# A minibinder on the surface of Immunity protein 42

The surface that this binder covered on Immunity protein 42, from Chromobacterium, was made of short strands bearing mostly nonpolar side chains, bordered by loops with exposed backbone and polar groups. The binder, a helical protein of 65 residues, laid its first and second helices across it.

Target sequence: MEVINMVFGDPNNFAILIDCLPGWSTDGGYKNGIFHFLMGRVIFPPNSSVATLSGDLYCLLNGALANPACDEDLFSMVASDAFVFMLRSMLPELAGANELIADDFVPTDLYEASTYNLEESGCYVFAIENNGLVRILGADVRMVEKNDFKWEDGVVEVFVEKEDLRCIISGVEGYLSSLN

Starting binder sequence: MSQAEKELKAIYILIQTSQNPDDYQIFKDMLEKVAKKHPNTDDPKVKEMYEDLKKELDKLIKEIQ

Predicted complex (target, then binder):
């Protein structure tokens, strides 16, 4: 059966692009292809690289897009500050906190919404919810190495209803299941 | 927005963002998948988007030969 849909969601707001490529896959092995988030017409990752699609689905099903923490403060915080806070909570070195990490720091992935393919390219995405609306924040954190880098220029923000995200993730799961 | 329009917009974003010319054939194959899924679309916006992307990809592929 030919797989029909390659895009799930609204590419003007939030969507997932997935396409299994037979030339990148092995018979009876893992299905490989391209995997991207589309957020506010920005694409993560920006280039097509080989994704192990079951790994990206695992991240979707077990991450903050499927199971967003409820956090009114992070939901209302300035987008760049919220992104940096959530990045620092998981990977403080990437947020520019290399020189001082408290001895009692415990990293968390509570907010992590990105997937293996995104993170391999340096793209990180976080999600939090308030009253059924999910705030999704993303950036290519490798941009921090540029002179003049400002988080407010690099952070992308979209808002999606929680039920719409459920439908998007379910669609991606259905896509991958149809390939077996 | 129709599914065809969503997929054409995603392909457009990939073309504009990609820095690897080896990917252009992948994008063309994706474009052909859209055409196979929607062979009888009457939406003139979708037809124009498809033809514009096909023309651009054919040009880009020819330039790397």

In the starting design, the binder's first helix ran from the target's N-terminal loop, around Asn5 and Pro11, over Leu17, Leu38 and Ile43 to the loop containing Pro46. The second helix covered the target's Met6, Leu21, Trp24 and Ile34, and its Lys33 formed a salt bridge with the target's Asp19.

All structures and binding effects described here were predicted by a model, and experiments might show something different. Each variant was made from the working design, meaning the best one so far, and compared with it.

## S18G

The binder's Ser18, in the first helix, only grazed the target's Pro46 and Asn47. Replacing it with glycine had a neutral predicted effect, and the working design stayed as it was. Glycine kept the same marginal contact, which suggested that the serine hydroxyl contributed little.

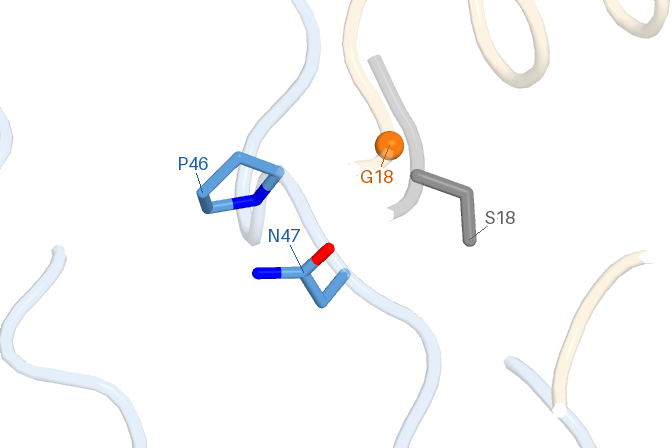
S18G beside the target's Pro46 and Asn47, with the old side chain in gray, the new one in orange and target residues in blue. These views use one predicted model apiece and draw its polar contacts as dashes; the discussion ignores those that don't recur across predictions.

## I13D

Ile13, in the binder's first helix, rested against the target's Leu38 and Ile43. With aspartate there, the predicted effect was again neutral, and the edit was not kept. Asp13 left Leu38, stayed against Ile43 and formed a salt bridge with the target's Arg41, while the binder's Lys9 lost its hydrogen bond to the target's Asn12. The new charge pair may have roughly compensated for these losses.

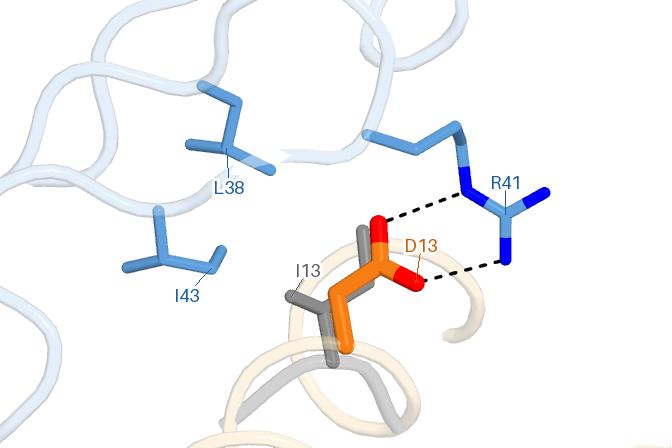
I13D with the target's Leu38, Arg41 and Ile43.

## Q3M

Near the start of the first helix, the binder's Gln3 lay against the target's Asn5 and hydrogen-bonded to the backbone of Val7. Changing it to methionine had a strongly negative predicted effect, and glutamine stayed.

Methionine still touched Asn5, but it had no amide to offer the backbone. The binder's Lys6 also lost its hydrogen bond to the target's Gly9, and Leu14 and Lys33 slipped off the target's Leu17 and Met6, respectively. A new bond from the binder's Lys37 to Asn5 was evidently not enough. These scattered losses suggested that Gln3 helped to seat the whole binder.

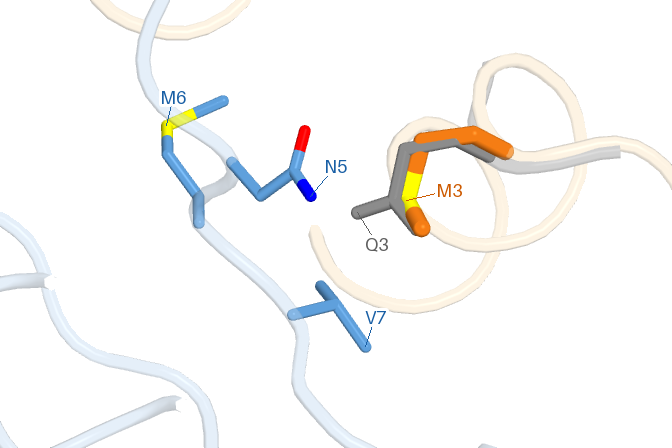
Q3M with the target's Asn5, Met6 and Val7.

## D23Q

Asp23, in the binder's second helix, scarcely reached the target's Ser48. The predicted effect of glutamine was positive, and this variant became the working design.

Gln23 settled against Ser48 and hydrogen-bonded to its backbone. Glutamine is longer than aspartate and can donate hydrogen bonds as well as accept them, which probably let it engage this loop. Elsewhere, the binder's Lys37 exchanged its contacts with the target's Ile4 for a hydrogen bond to Asn5.

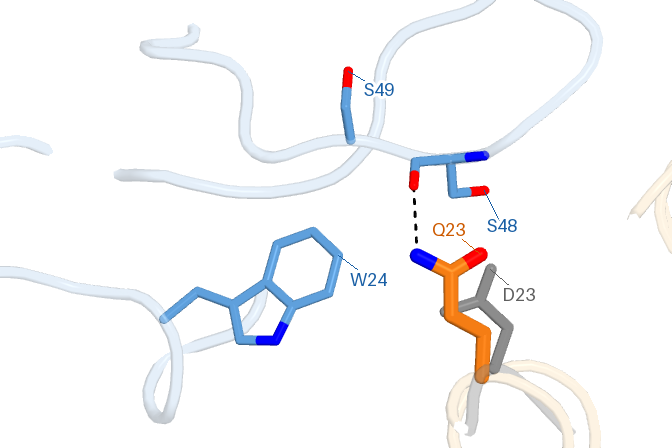
D23Q with the target's Trp24, Ser48 and Ser49.

## E7A/M30L

The binder's Glu7, in the first helix, lay along the target's Met6 and Val7 and hydrogen-bonded to the Met6 backbone. Met30, in the second helix, covered the target's Met6, Leu17 and Ile34. Alanine and leucine, introduced together at these respective positions, had a negative predicted effect and were discarded.

Ala7 touched only Met6 and lost the hydrogen bond, while Leu30 traded the target's Leu17 for Asp19. Other contacts shifted in both directions: the binder's Lys33 gained a bond to the target's Cys20 backbone, for example, and Ile26 left the target's Leu21. Losing Glu7's hold on the loop was a plausible cause, but this variant could not separate the edits.

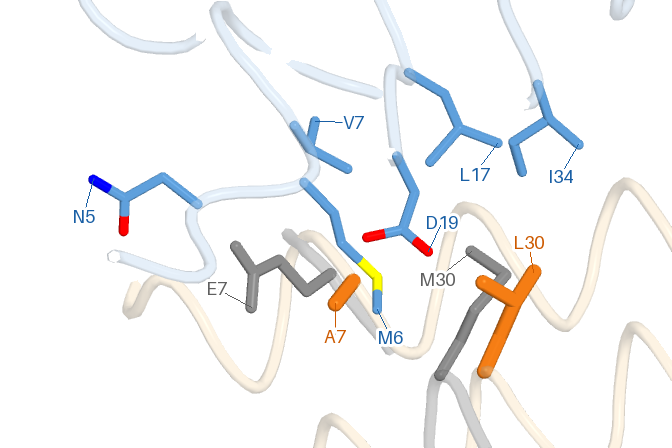
E7A/M30L with the target's Asn5, Met6, Val7, Leu17, Asp19 and Ile34.

## K9H

Lys9, in the binder's first helix, touched the target's Pro11 and hydrogen-bonded to Asn12, with its positive charge close to that of Arg41. For histidine, the predicted effect was negative, so the working design was unchanged. His9 preserved the contacts with Pro11 and Asn12 and removed the pairing of like charges, so the contacts did not explain the result.

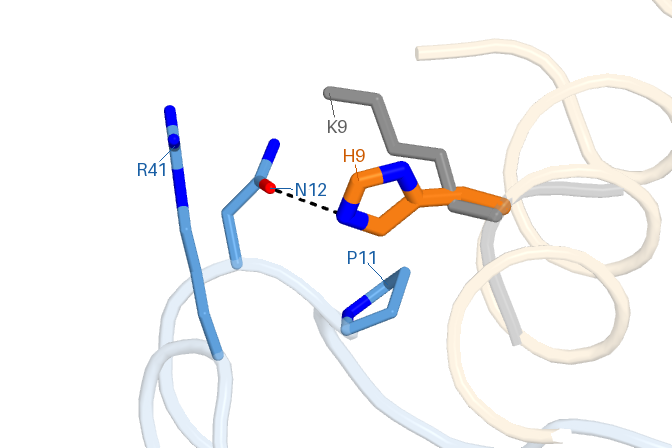
K9H with the target's Pro11, Asn12 and Arg41.

## K9T

The same lysine, lying against the target's Pro11 and Asn12 and near Arg41, was next changed to threonine. The predicted effect was positive, and K9T joined D23Q in the working design.

Thr9 kept only the contact with Pro11, so the hydrogen bond to Asn12 appeared dispensable. Relief of charge repulsion could not be the whole explanation, because histidine had offered that too. A side chain that was small as well as uncharged may have suited this spot better than either a long cation or a ring.

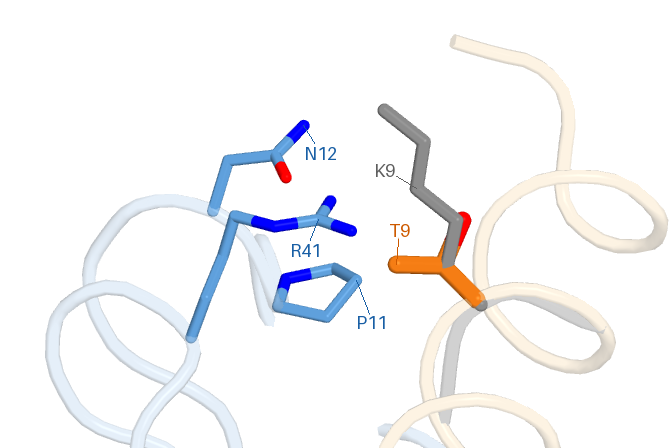
K9T with the target's Pro11, Asn12 and Arg41.

## T17R

The binder's Thr17, late in the first helix, sat against the target's Ile43 and Pro46. Arginine in its place gave a negative predicted effect and was not carried forward. Arg17 kept Ile43 and reached Val42, but lost Pro46. A compact side chain probably fitted between Ile43 and Pro46 better than a long, charged one.

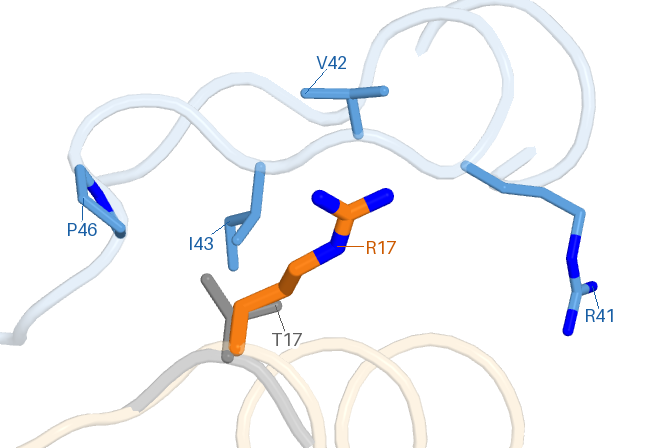
T17R with the target's Arg41, Val42, Ile43 and Pro46.

## F27Q/K37F

Both edits fell in the binder's second helix, where Phe27 only brushed the target's Ser48 and Lys37 now leaned on the target's Val3. With glutamine at 27 and phenylalanine at 37, the predicted effect was positive, and both entered the working design.

Gln27 made no lasting contact with the target, while Phe37 lay against Ile4. The binder's Glu7 added contact with the target's Asn5 and a hydrogen bond to the Val7 backbone, and Ser18 moved against Asn47. In exchange, the binder's Gln19 lost its backbone bond to Asn47, and Met30 left the target's Leu17. An aromatic ring is a reasonable partner for isoleucine, but neither edit was tested alone, so the gain belonged to the pair.

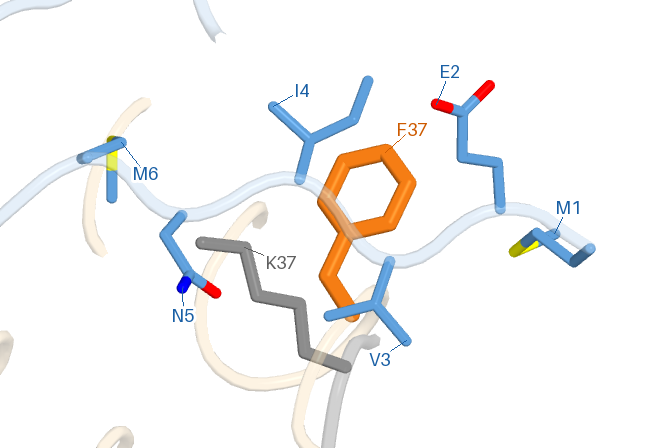
K37F with the target's Met1, Glu2, Val3, Ile4, Asn5 and Met6.

## A10P/I13T

In the binder's first helix, Ala10 now touched the target's Leu38, and Ile13 touched Leu38, Arg41 and Ile43. Proline at 10 with threonine at 13 produced a negative predicted effect, and neither was retained.

Pro10 added contact with the target's Val7, whereas Thr13 held only Ile43. Among other shifts, the binder's Met30 moved from the target's Asp19 and Ile34 back to Leu17. Proline lacks the backbone NH that a helix needs, and threonine covers less surface than isoleucine without supplying the salt bridge that aspartate had made. Either or both could have been responsible.

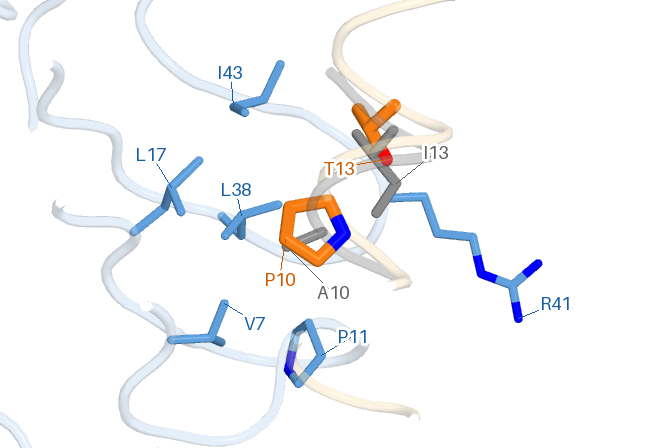
A10P/I13T with the target's Val7, Pro11, Leu17, Leu38, Arg41 and Ile43.

## H38R

His38, in the loop after the binder's second helix, hydrogen-bonded to the target's Asn5. The predicted effect of arginine was neutral, and histidine remained. Arg38 kept that bond and added one to the target's Ile4 backbone, but the binder's Glu7 lost its contact with Asn5 and its bond to Val7. Gains and losses along this loop may have cancelled out.

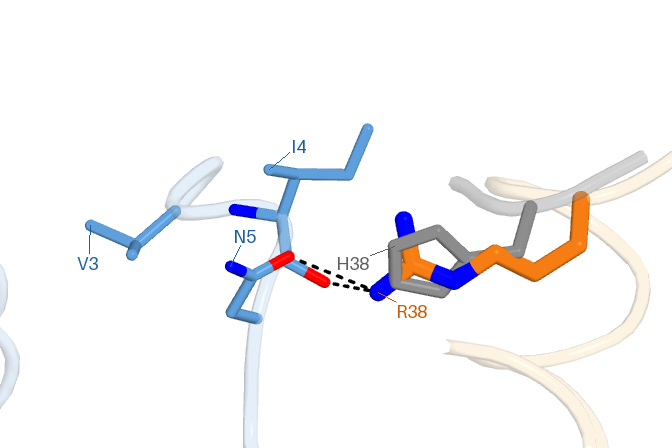
H38R with the target's Val3, Ile4 and Asn5.

## M30L

The binder's Met30, by now against the target's Met6, Asp19 and Ile34, was changed to leucine on its own. There was no appreciable predicted effect, and the edit was set aside.

Leu30 kept Asp19 and Ile34 but lost Met6, while peripheral contacts rearranged. Either nonpolar side chain seemed adequate. This pointed toward E7A as the costly part of E7A/M30L, although the working design had changed in between.

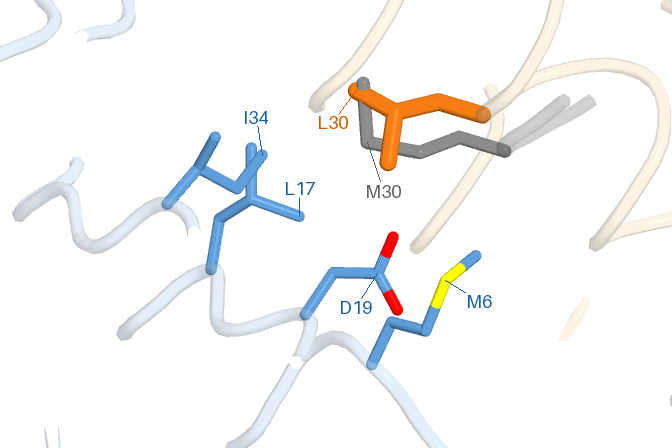
M30L with the target's Met6, Leu17, Asp19 and Ile34.

## K55A

Lys55, in the binder's third helix, had no persistent contact with the target. Shortening it to alanine was neutral in its predicted effect, and lysine stayed. Ala55 made no lasting contact either, consistent with a position outside the interface.

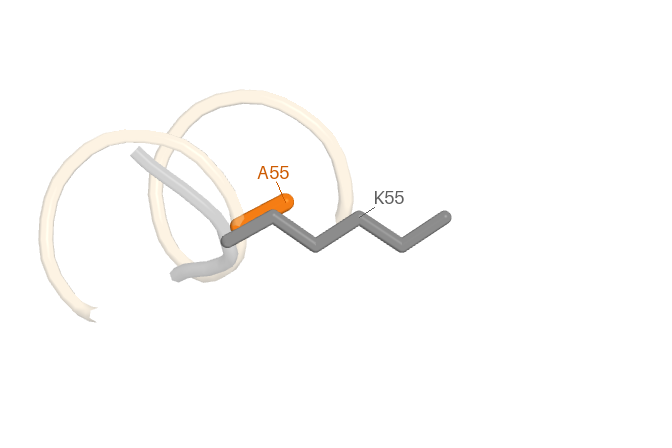
K55A, with no target residue near enough to be drawn.

## Q19E

Gln19, in the loop following the binder's first helix, no longer had a regular partner on the target. Glutamate had a neutral predicted effect and was not adopted. Glu19 bonded to the target's Asn47 through its own backbone, while the binder's Ser18 left Asn47 and His38 lost its bond to the target's Asn5. Since the new bond did not use the side chain, the added charge probably mattered little.

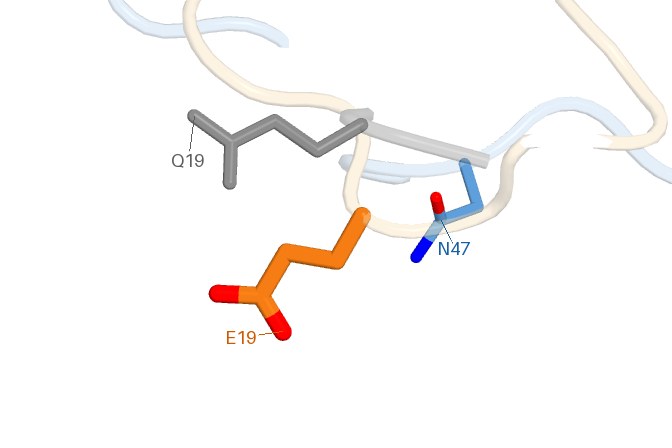
Q19E with the target's Asn47.

## L14G/Q23N

The binder's Leu14, in the first helix, rested on the target's Ile43, and Gln23, in the second, lay against Ser48 and bonded to its backbone. Substituting glycine at 14 and asparagine at 23 had a strongly negative predicted effect, and the working design stood.

The variant could not be placed reliably on the target, so its contacts were unknown. Glycine removes a nonpolar side chain and tends to destabilize helices, while asparagine has the short reach of the original aspartate. Both were plausible liabilities, and their shares could not be separated.

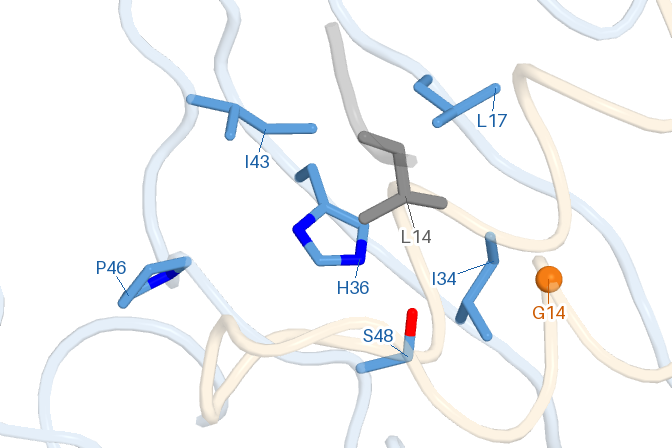
L14G, with the variant laid onto the earlier design's pose, among the target's Leu17, Ile34, His36, Ile43, Pro46 and Ser48.

## The resulting design

The best design overall carried K9T, D23Q, F27Q and K37F. Relative to the start, their combined predicted effect was strongly positive, and the interface was modelled with confidence.

Final binder sequence: MSQAEKELTAIYILIQTSQNPDQYQIQKDMLEKVAKFHPNTDDPKVKEMYEDLKKELDKLIKEIQ

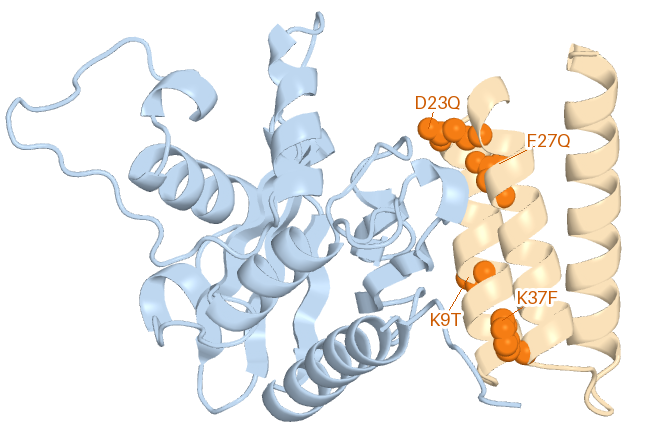
The whole final complex, with the target in pale blue, the binder in pale orange and the side chains that differ from the start as orange spheres.

## What this target wants from a binder

The predictions favored polar side chains able to reach the target's exposed loop backbone: the binder's Gln3, and probably Glu7, at the target's N-terminal loop, and Gln23 at Ser48. They also favored compact threonines at binder positions 9 and 17, beside the target's Pro11 and Pro46.

Between these anchors, the favored design covered the target's Leu38 and Ile43 with Ala10, Ile13 and Leu14, its Leu21 and Trp24 with Ile26, and its Met6 and Ile34 with Met30. The binder's Lys33 paired with the target's Asp19, and Phe37, favored together with Gln27, covered the target's Ile4. Binder position 13 tolerated an aspartate that paired with the target's Arg41, and position 30 tolerated leucine. The edits tried at 18, 19, 38 and 55 made little difference.

The predictions argued against methionine at binder position 3, lysine or histidine at 9, and arginine at 17. They also disfavored the pairs E7A/M30L, A10P/I13T and especially L14G/Q23N, which suggested avoiding proline or glycine in the middle of the first helix and keeping the loop-binding side chains long enough to reach their partners.